# Mutations in a minibinder against class II hydrophobin 1

The target is class II hydrophobin 1 from *Bionectria ochroleuca*.

Target sequence: LPGGQQSRPYDPCPNNLLSVPQCCDTDALGLVGLGCVAPPNNRPASPRAFADCCHASSRRPKCCAVTTGLEASVLCDDPAGF

Starting minibinder sequence: SKEEIQNYYDKLKEAKEELEEELKEIEKNLDSPKARKRAMQLRVAIETSEEMLEILKEMLEAS

Predicted structure:
């Protein structure tokens, strides 16, 4: 069980530098996300919920520092709990 | 931590260089809309990566 008997609400992107949740279809080179869109559920209750909402569009969950208007996001890493 | 920021800086610099190489290849033939869209995405990603590298550098120098 994640967190045991009491738990804080899940924060998918607790790193202040990489604080923007995204769903990306490609991890270009590890740190640049391509095909990134805002998650349809941007306050998921768990890592699985985050992954599930991204998977609906065949994308993977990421936490990114900067997003762009062309579905590219820069400085991305795995969310908490992955 | 300063070590975490340094690691992100190093890896992002490598990623940017790889994006530049991919862009160079795609620009050899921009006949398809898919290639043109990819090139635009790469250009924005490269510019944004450059801005982020400057921010990370300033964070390293400030610590």
């Amino acid at each position: 069980l994640p967190g045991g008997q009491q738990s804080r609400p899940y924060d998918p992107c607790p790193n202040n530098l990489l604080s923007v949740p995204q769903c990306c279809d490609t991890d270009a080179l590890g740190l640049v996300g391509l095909g990134c869109v805002a998650p349809p559920n941007n306050r998921p209750a768990s890592p699985r919920a985050f992954a599930d909402c991204c998977h609906a569009s065949s994308r993977r969950p990421k936490c990114c520092a900067v997003t762009t208007g062309l579905e590219a996001s820069v400085l991305c890493d795995d969310p908490a709990g992955f | 931590s300063k070590e975490e920021i340094q690691n992100y800086y190093d890896k992002l610099k490598e990623a940017k260089e790889e994006l530049e190489e991919e862009l160079k290849e795609i620009e050899k033939n921009l006949d398809s809309p898919k290639a043109r869209k990819r090139a635009m995405q790469l250009r924005v990603a490269i510019e944004t990566s450059e801005e982020m590298l400057e921010i990370l550098k300033e964070m390293l120098e400030a610590s």

However plausible, the structures and binding effects described here are computed predictions, not measurements.

## Trial 1. p.Gln41Ile

With p.Gln41Ile, in the binder's second helix, the design ranks slightly better than the starting sequence and becomes the running best. Gln41 lies against target Leu70 and hydrogen-bonds to its backbone, whereas isoleucine gives up both interactions and rests against target Glu71. The first helix also adjusts: binder Ala15 and Leu19 reach target Ala28, and binder Glu14 meets target Leu29 as Leu19 leaves it. The hydrogen bond thus appears dispensable when a nonpolar side chain takes its place.

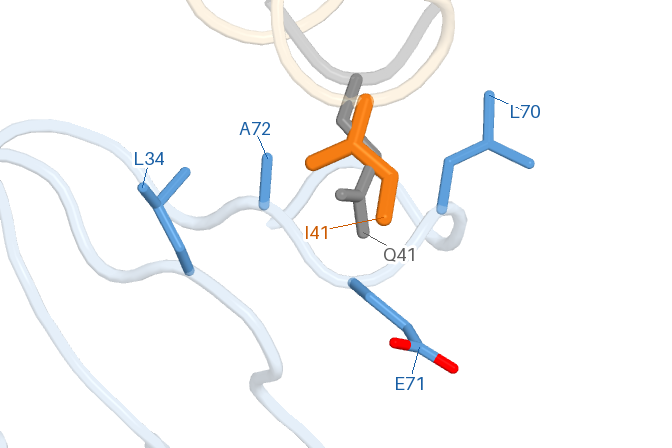
The p.Gln41Ile site, with the old side chain in gray, the new one in orange, and target Leu34, Leu70, Glu71 and Ala72 in blue. Throughout, dashed lines are the polar contacts of just the one model drawn; the text goes by what most predictions agree on, which may be fewer bonds.

## Trial 2. p.Lys11Arg, p.Ile41Gln and p.Ser63Met

When p.Lys11Arg, p.Ile41Gln and p.Ser63Met are combined, predicted affinity falls, and the running best stands. In the first helix, Arg11 touches target Leu31 just as lysine does, while the binder's terminal residue 63 stays off the target. Gln41 recovers its hydrogen bond to target Leu70, but binder Ala15 loses target Ala28 and Leu29. Since it undoes the earlier gain, the glutamine is the likeliest cause, although it is not isolated here.

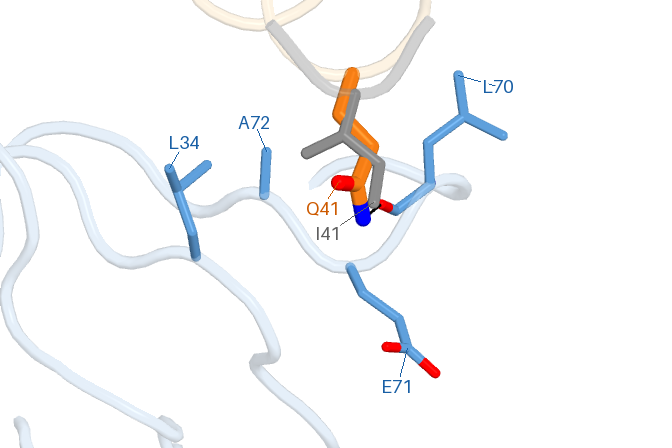
The p.Ile41Gln mutation beside target Leu34, Leu70, Glu71 and Ala72.

## Trial 3. p.Thr48Trp, p.Ser49Leu and p.Met52Trp

The second-helix set p.Thr48Trp, p.Ser49Leu and p.Met52Trp is predicted to be strongly deleterious and is discarded. Beforehand, binder Thr48 sits against target Thr68 and Val74, binder Ser49 grazes target Val32 and Val74, and binder Met52 covers target Val66, Val74 and Leu75. The mutant cannot be placed reliably on the target, so its contacts are unknown. Three larger side chains may overfill a region where the helix already lies close to the target's strands.

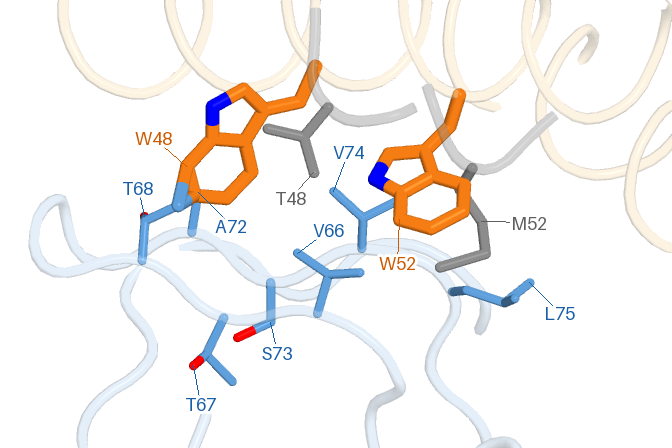
The p.Thr48Trp and p.Met52Trp mutations, with target residues including Val66, Thr68, Val74 and Leu75.

## Trial 4. p.Ser63Met

On its own, p.Ser63Met is predicted to be neutral and is not carried forward. Neither side chain at the binder's C-terminus makes a lasting contact with the target, and a new contact between binder Met40 and target Leu70 brings no evident benefit. This mutation therefore probably contributes little to the decline in trial 2.

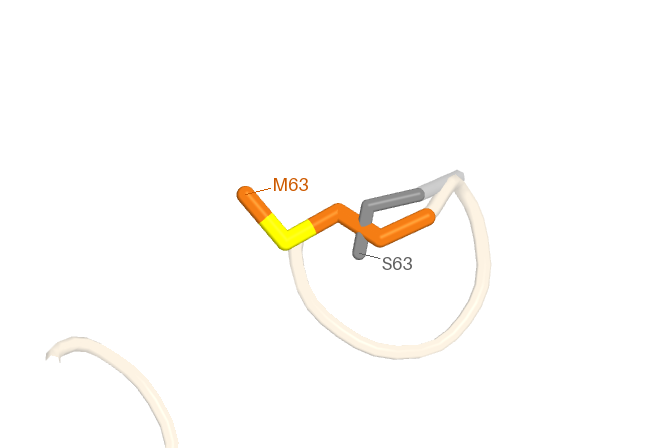
The p.Ser63Met site, with no target residue near enough to be drawn.

## Trial 5. p.Leu56Tyr

The design carrying p.Leu56Tyr, late in the second helix, ranks far worse and is dropped. Tyrosine keeps the leucine's contact with target Leu75, so the visible differences lie elsewhere. Binder Glu4 and Leu12 gain target Leu17 and Leu75, respectively, while binder Ala15 trades target Ala28 and Leu29 for Gly30, and binder Glu14 also leaves Leu29. One interpretation is that the bulkier ring shifts the seating of the whole binder.

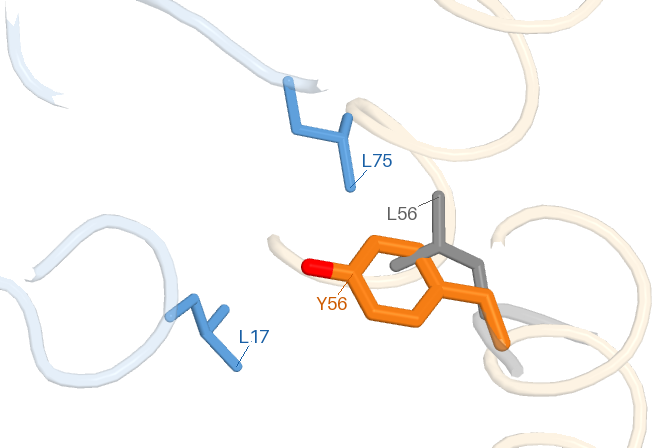
The p.Leu56Tyr mutation next to target Leu17 and Leu75.

## Trial 6. p.Tyr9Phe, p.Ile41Glu and p.Glu58Ala

A variant with p.Tyr9Phe, p.Ile41Glu and p.Glu58Ala is predicted to bind worse, leaving the running best unchanged. Binder positions 9 and 58 have no stable partner on the target before or after. Glu41, however, brings a negative charge close to target Glu71, where isoleucine offers a nonpolar surface. Repulsion plausibly outweighs both a new hydrogen bond from binder Arg38 to target Thr26 and the contact that binder Met40 gains with target Leu70.

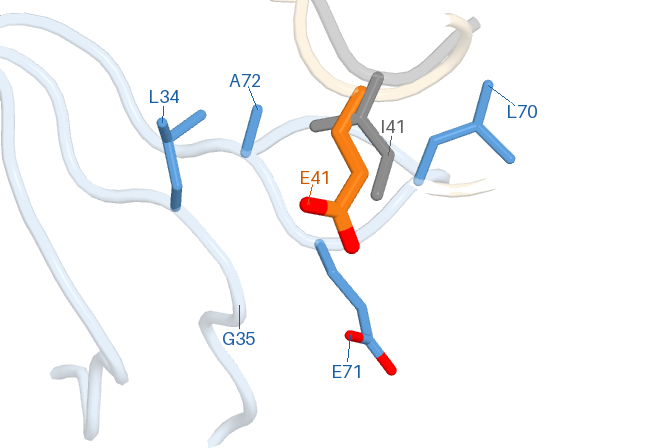
The p.Ile41Glu mutation among target Leu34, Gly35, Leu70, Glu71 and Ala72.

## Trial 7. p.Lys11Arg, p.Ile41Met and p.Glu58Ala

With p.Lys11Arg, p.Ile41Met and p.Glu58Ala, predicted affinity rises, and all three enter the running best. Met41 keeps the contact with target Glu71 and also reaches target Leu34. Binder Arg11 stays on target Leu31, and binder Ala58 remains outside the interface. The gain comes despite the loss of binder Lys37's salt bridge to target Glu71 and of binder Glu14's contact with target Leu29. Methionine's long, flexible, nonpolar chain is the most plausible contributor, though its effect is not separated from the others.

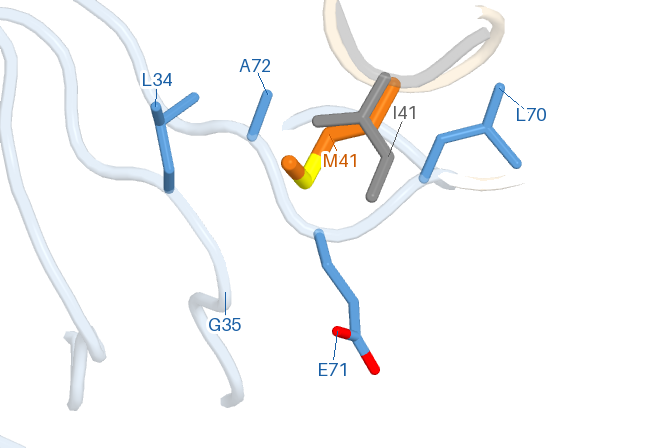
The p.Ile41Met mutation with target Leu34, Gly35, Leu70, Glu71 and Ala72.

## Trial 8. p.Met40Phe

The neighbouring mutation p.Met40Phe is predicted to be deleterious and is not kept. Met40 only brushes target Leu70, whereas phenylalanine packs against it. At the other end of the interface, however, binder Tyr8 loses target Leu17. The ring may improve local packing at the expense of the overall fit.

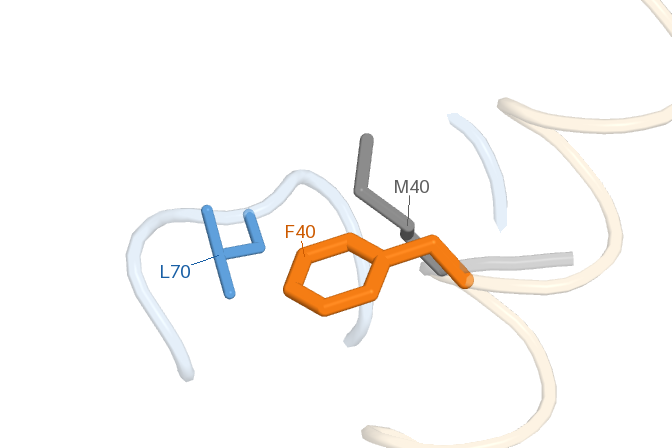
The p.Met40Phe mutation beside target Leu70.

## Trial 9. p.Glu14Ile, p.Asn29Asp and p.Glu51Ile

The combination of p.Glu14Ile, p.Asn29Asp and p.Glu51Ile ranks slightly better and becomes the running best. In the first helix, Ile14 settles against target Leu29, which glutamate scarcely reaches, and elsewhere binder Met40 engages target Leu70. Binder residue 29, in the loop, and residue 51, in the second helix, stay clear of the target. Replacing a charge near a target leucine with a hydrocarbon may account for the small gain, but the other mutations could share in it.

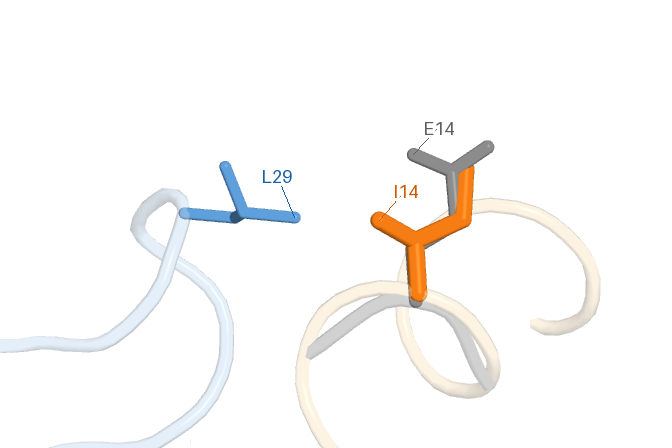
The p.Glu14Ile mutation next to target Leu29.

## Trial 10. p.Ala15Leu

After p.Ala15Leu, predicted affinity falls sharply, so alanine is retained. This first-helix alanine fits against target Ala28 and Leu29, while leucine contacts target Leu29, Leu31 and Val32. Its neighbours rearrange: binder Ile14 and Glu18 lose target Leu29, and binder Leu19 moves from target Ala28 to Leu29. The larger side chain seems to disrupt a close fit that a methyl group allows, and added contacts from the second helix do not compensate.

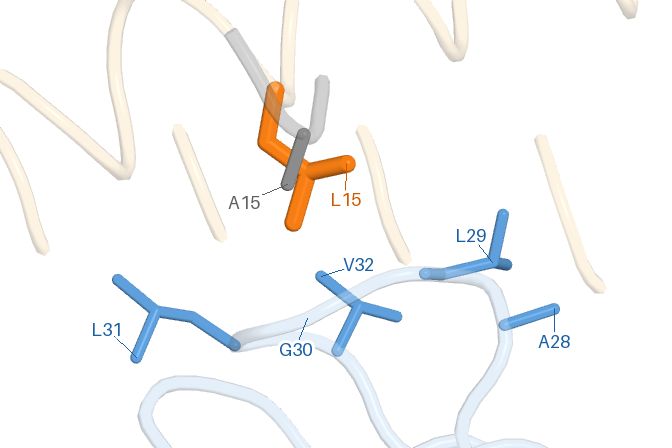
The p.Ala15Leu mutation against target Ala28, Leu29, Gly30, Leu31 and Val32.

## Trial 11. p.Ile14Leu

The p.Ile14Leu variant is predicted to bind better and takes over as the running best. Leucine only skims target Leu29, where isoleucine packs against it, so the contacts do not explain the result. Leucine generally suits helices better than β-branched isoleucine does, which may help here.

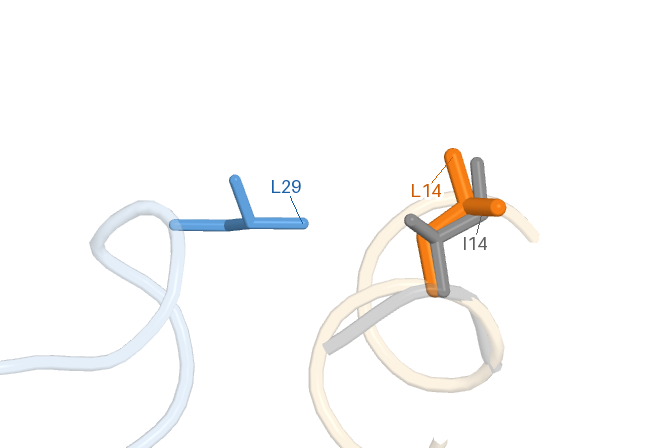
The p.Ile14Leu mutation beside target Leu29.

## Trial 12. p.Glu18Leu, p.Ala45Met and p.Leu56Tyr

With p.Glu18Leu, p.Ala45Met and p.Leu56Tyr, the design ranks far worse and is rejected. In the running best, binder Glu18 rests on target Leu29, binder Leu56 meets target Leu75, and binder Ala45 lightly touches target Val32, Leu34, Ala72 and Val74. No dependable arrangement of the mutant complex emerges. Tyr56 is already strongly unfavorable alone in trial 5, and methionine may additionally crowd the space around position 45, but neither Met45 nor Leu18 can be judged separately.

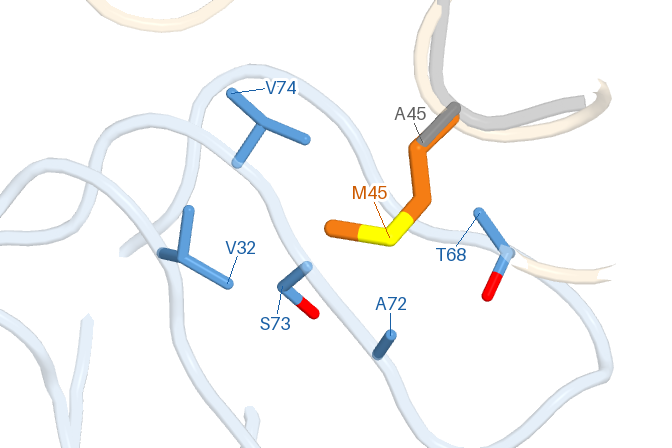
The p.Ala45Met mutation, with the old binder superposed on the new pose, near target Val32, Thr68, Ala72, Ser73 and Val74.

## Trial 13. p.Leu14Ile, p.Glu17Ala and p.Met41Gln

Together, p.Leu14Ile, p.Glu17Ala and p.Met41Gln are predicted to be highly deleterious, and none is kept. Gln41 again hydrogen-bonds to the backbone of target Leu70, abandoning target Leu34 and Glu71. Binder Ile14 and Ala17 make no persistent target contact. Binder Ala15 and Glu18 lose their hold on the target's Ala28–Leu29 segment, although binder Tyr8 and Leu12 gain target Leu31 and binder Leu19 gains target Leu29. Both reversions probably contribute, since trials 1 and 11 each favor replacing the residue restored here.

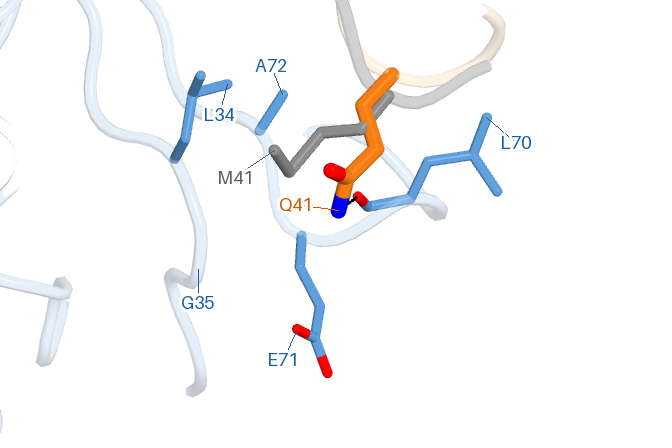
The p.Met41Gln mutation among target Leu34, Gly35, Leu70, Glu71 and Ala72.

## Trial 14. p.Arg11Lys, p.Glu18Tyr and p.Met52Ile

Introducing p.Arg11Lys, p.Glu18Tyr and p.Met52Ile leaves predicted affinity about level, and the running best is retained. Binder Lys11 still meets target Leu31, and binder Tyr18 contacts target Ala28 instead of Leu29. Binder Ile52 preserves the packing against target Val66 and Val74 and adds Leu75. These positions appear tolerant of such exchanges, although opposing effects could be cancelling.

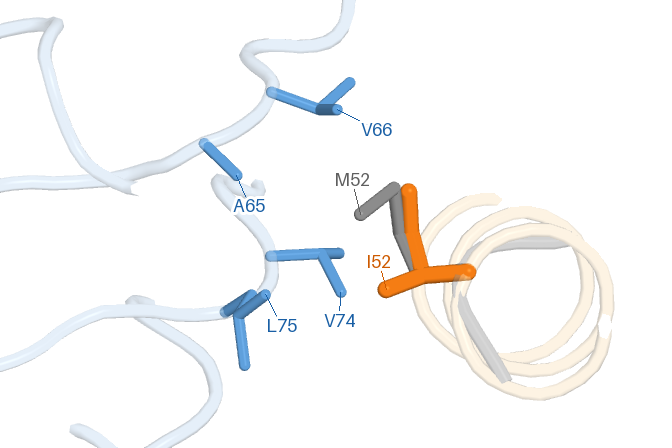
The p.Met52Ile mutation with target Ala65, Val66, Val74 and Leu75.

## The final design and what the target favors

The best design overall comes from trial 11 and ranks far better than the start, with a confidently predicted interface. It carries p.Lys11Arg, p.Glu14Leu, p.Asn29Asp, p.Gln41Met, p.Glu51Ile and p.Glu58Ala.

Final sequence: SKEEIQNYYDRLKLAKEELEEELKEIEKDLDSPKARKRAMMLRVAIETSEIMLEILKAMLEAS

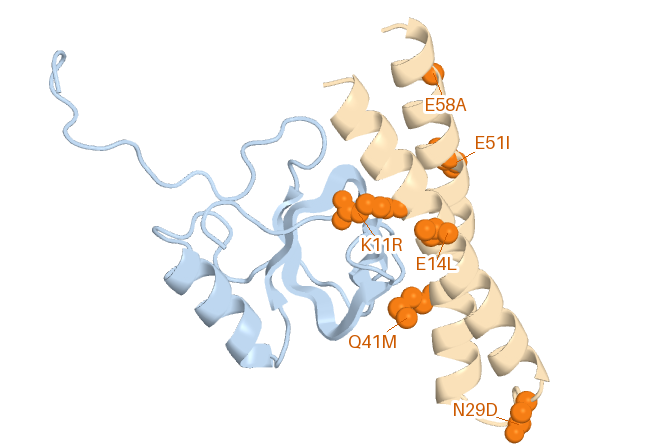
The whole final complex, with the target in pale blue, the binder in pale orange and the side chains that differ from the start as orange spheres.

The predictions favor two helices fitted closely to a largely hydrophobic surface. On the first, binder Glu4 and Tyr8 hydrogen-bond to target Asn15 and Asp77, respectively, and the tyrosine also lies against target Leu17, Leu18 and Leu75. Binder Leu12 meets target Val74, while binder Arg11, Ala15, Glu18 and Leu19 cover the target's nonpolar residues from Ala28 to Leu34. On the second, binder Met41 spans target Leu34 and Glu71, and binder Val44, Thr48, Met52 and Leu56 line the target's Val66–Leu75 region.

The preferred side chains are nonpolar at binder position 41, with methionine apparently best, small at 15, and leucine at 14 and 56. Lysine or arginine seems acceptable at 11, as does methionine or isoleucine at 52. The predictions disfavor glutamine and probably glutamate at 41, leucine at 15, phenylalanine at 40 and tyrosine at 56. Added bulk at 45, 48, 49 and 52 is also suspect, though tested only in combination. Extra hydrophobic surface appears useful only where it leaves the seating of both helices intact.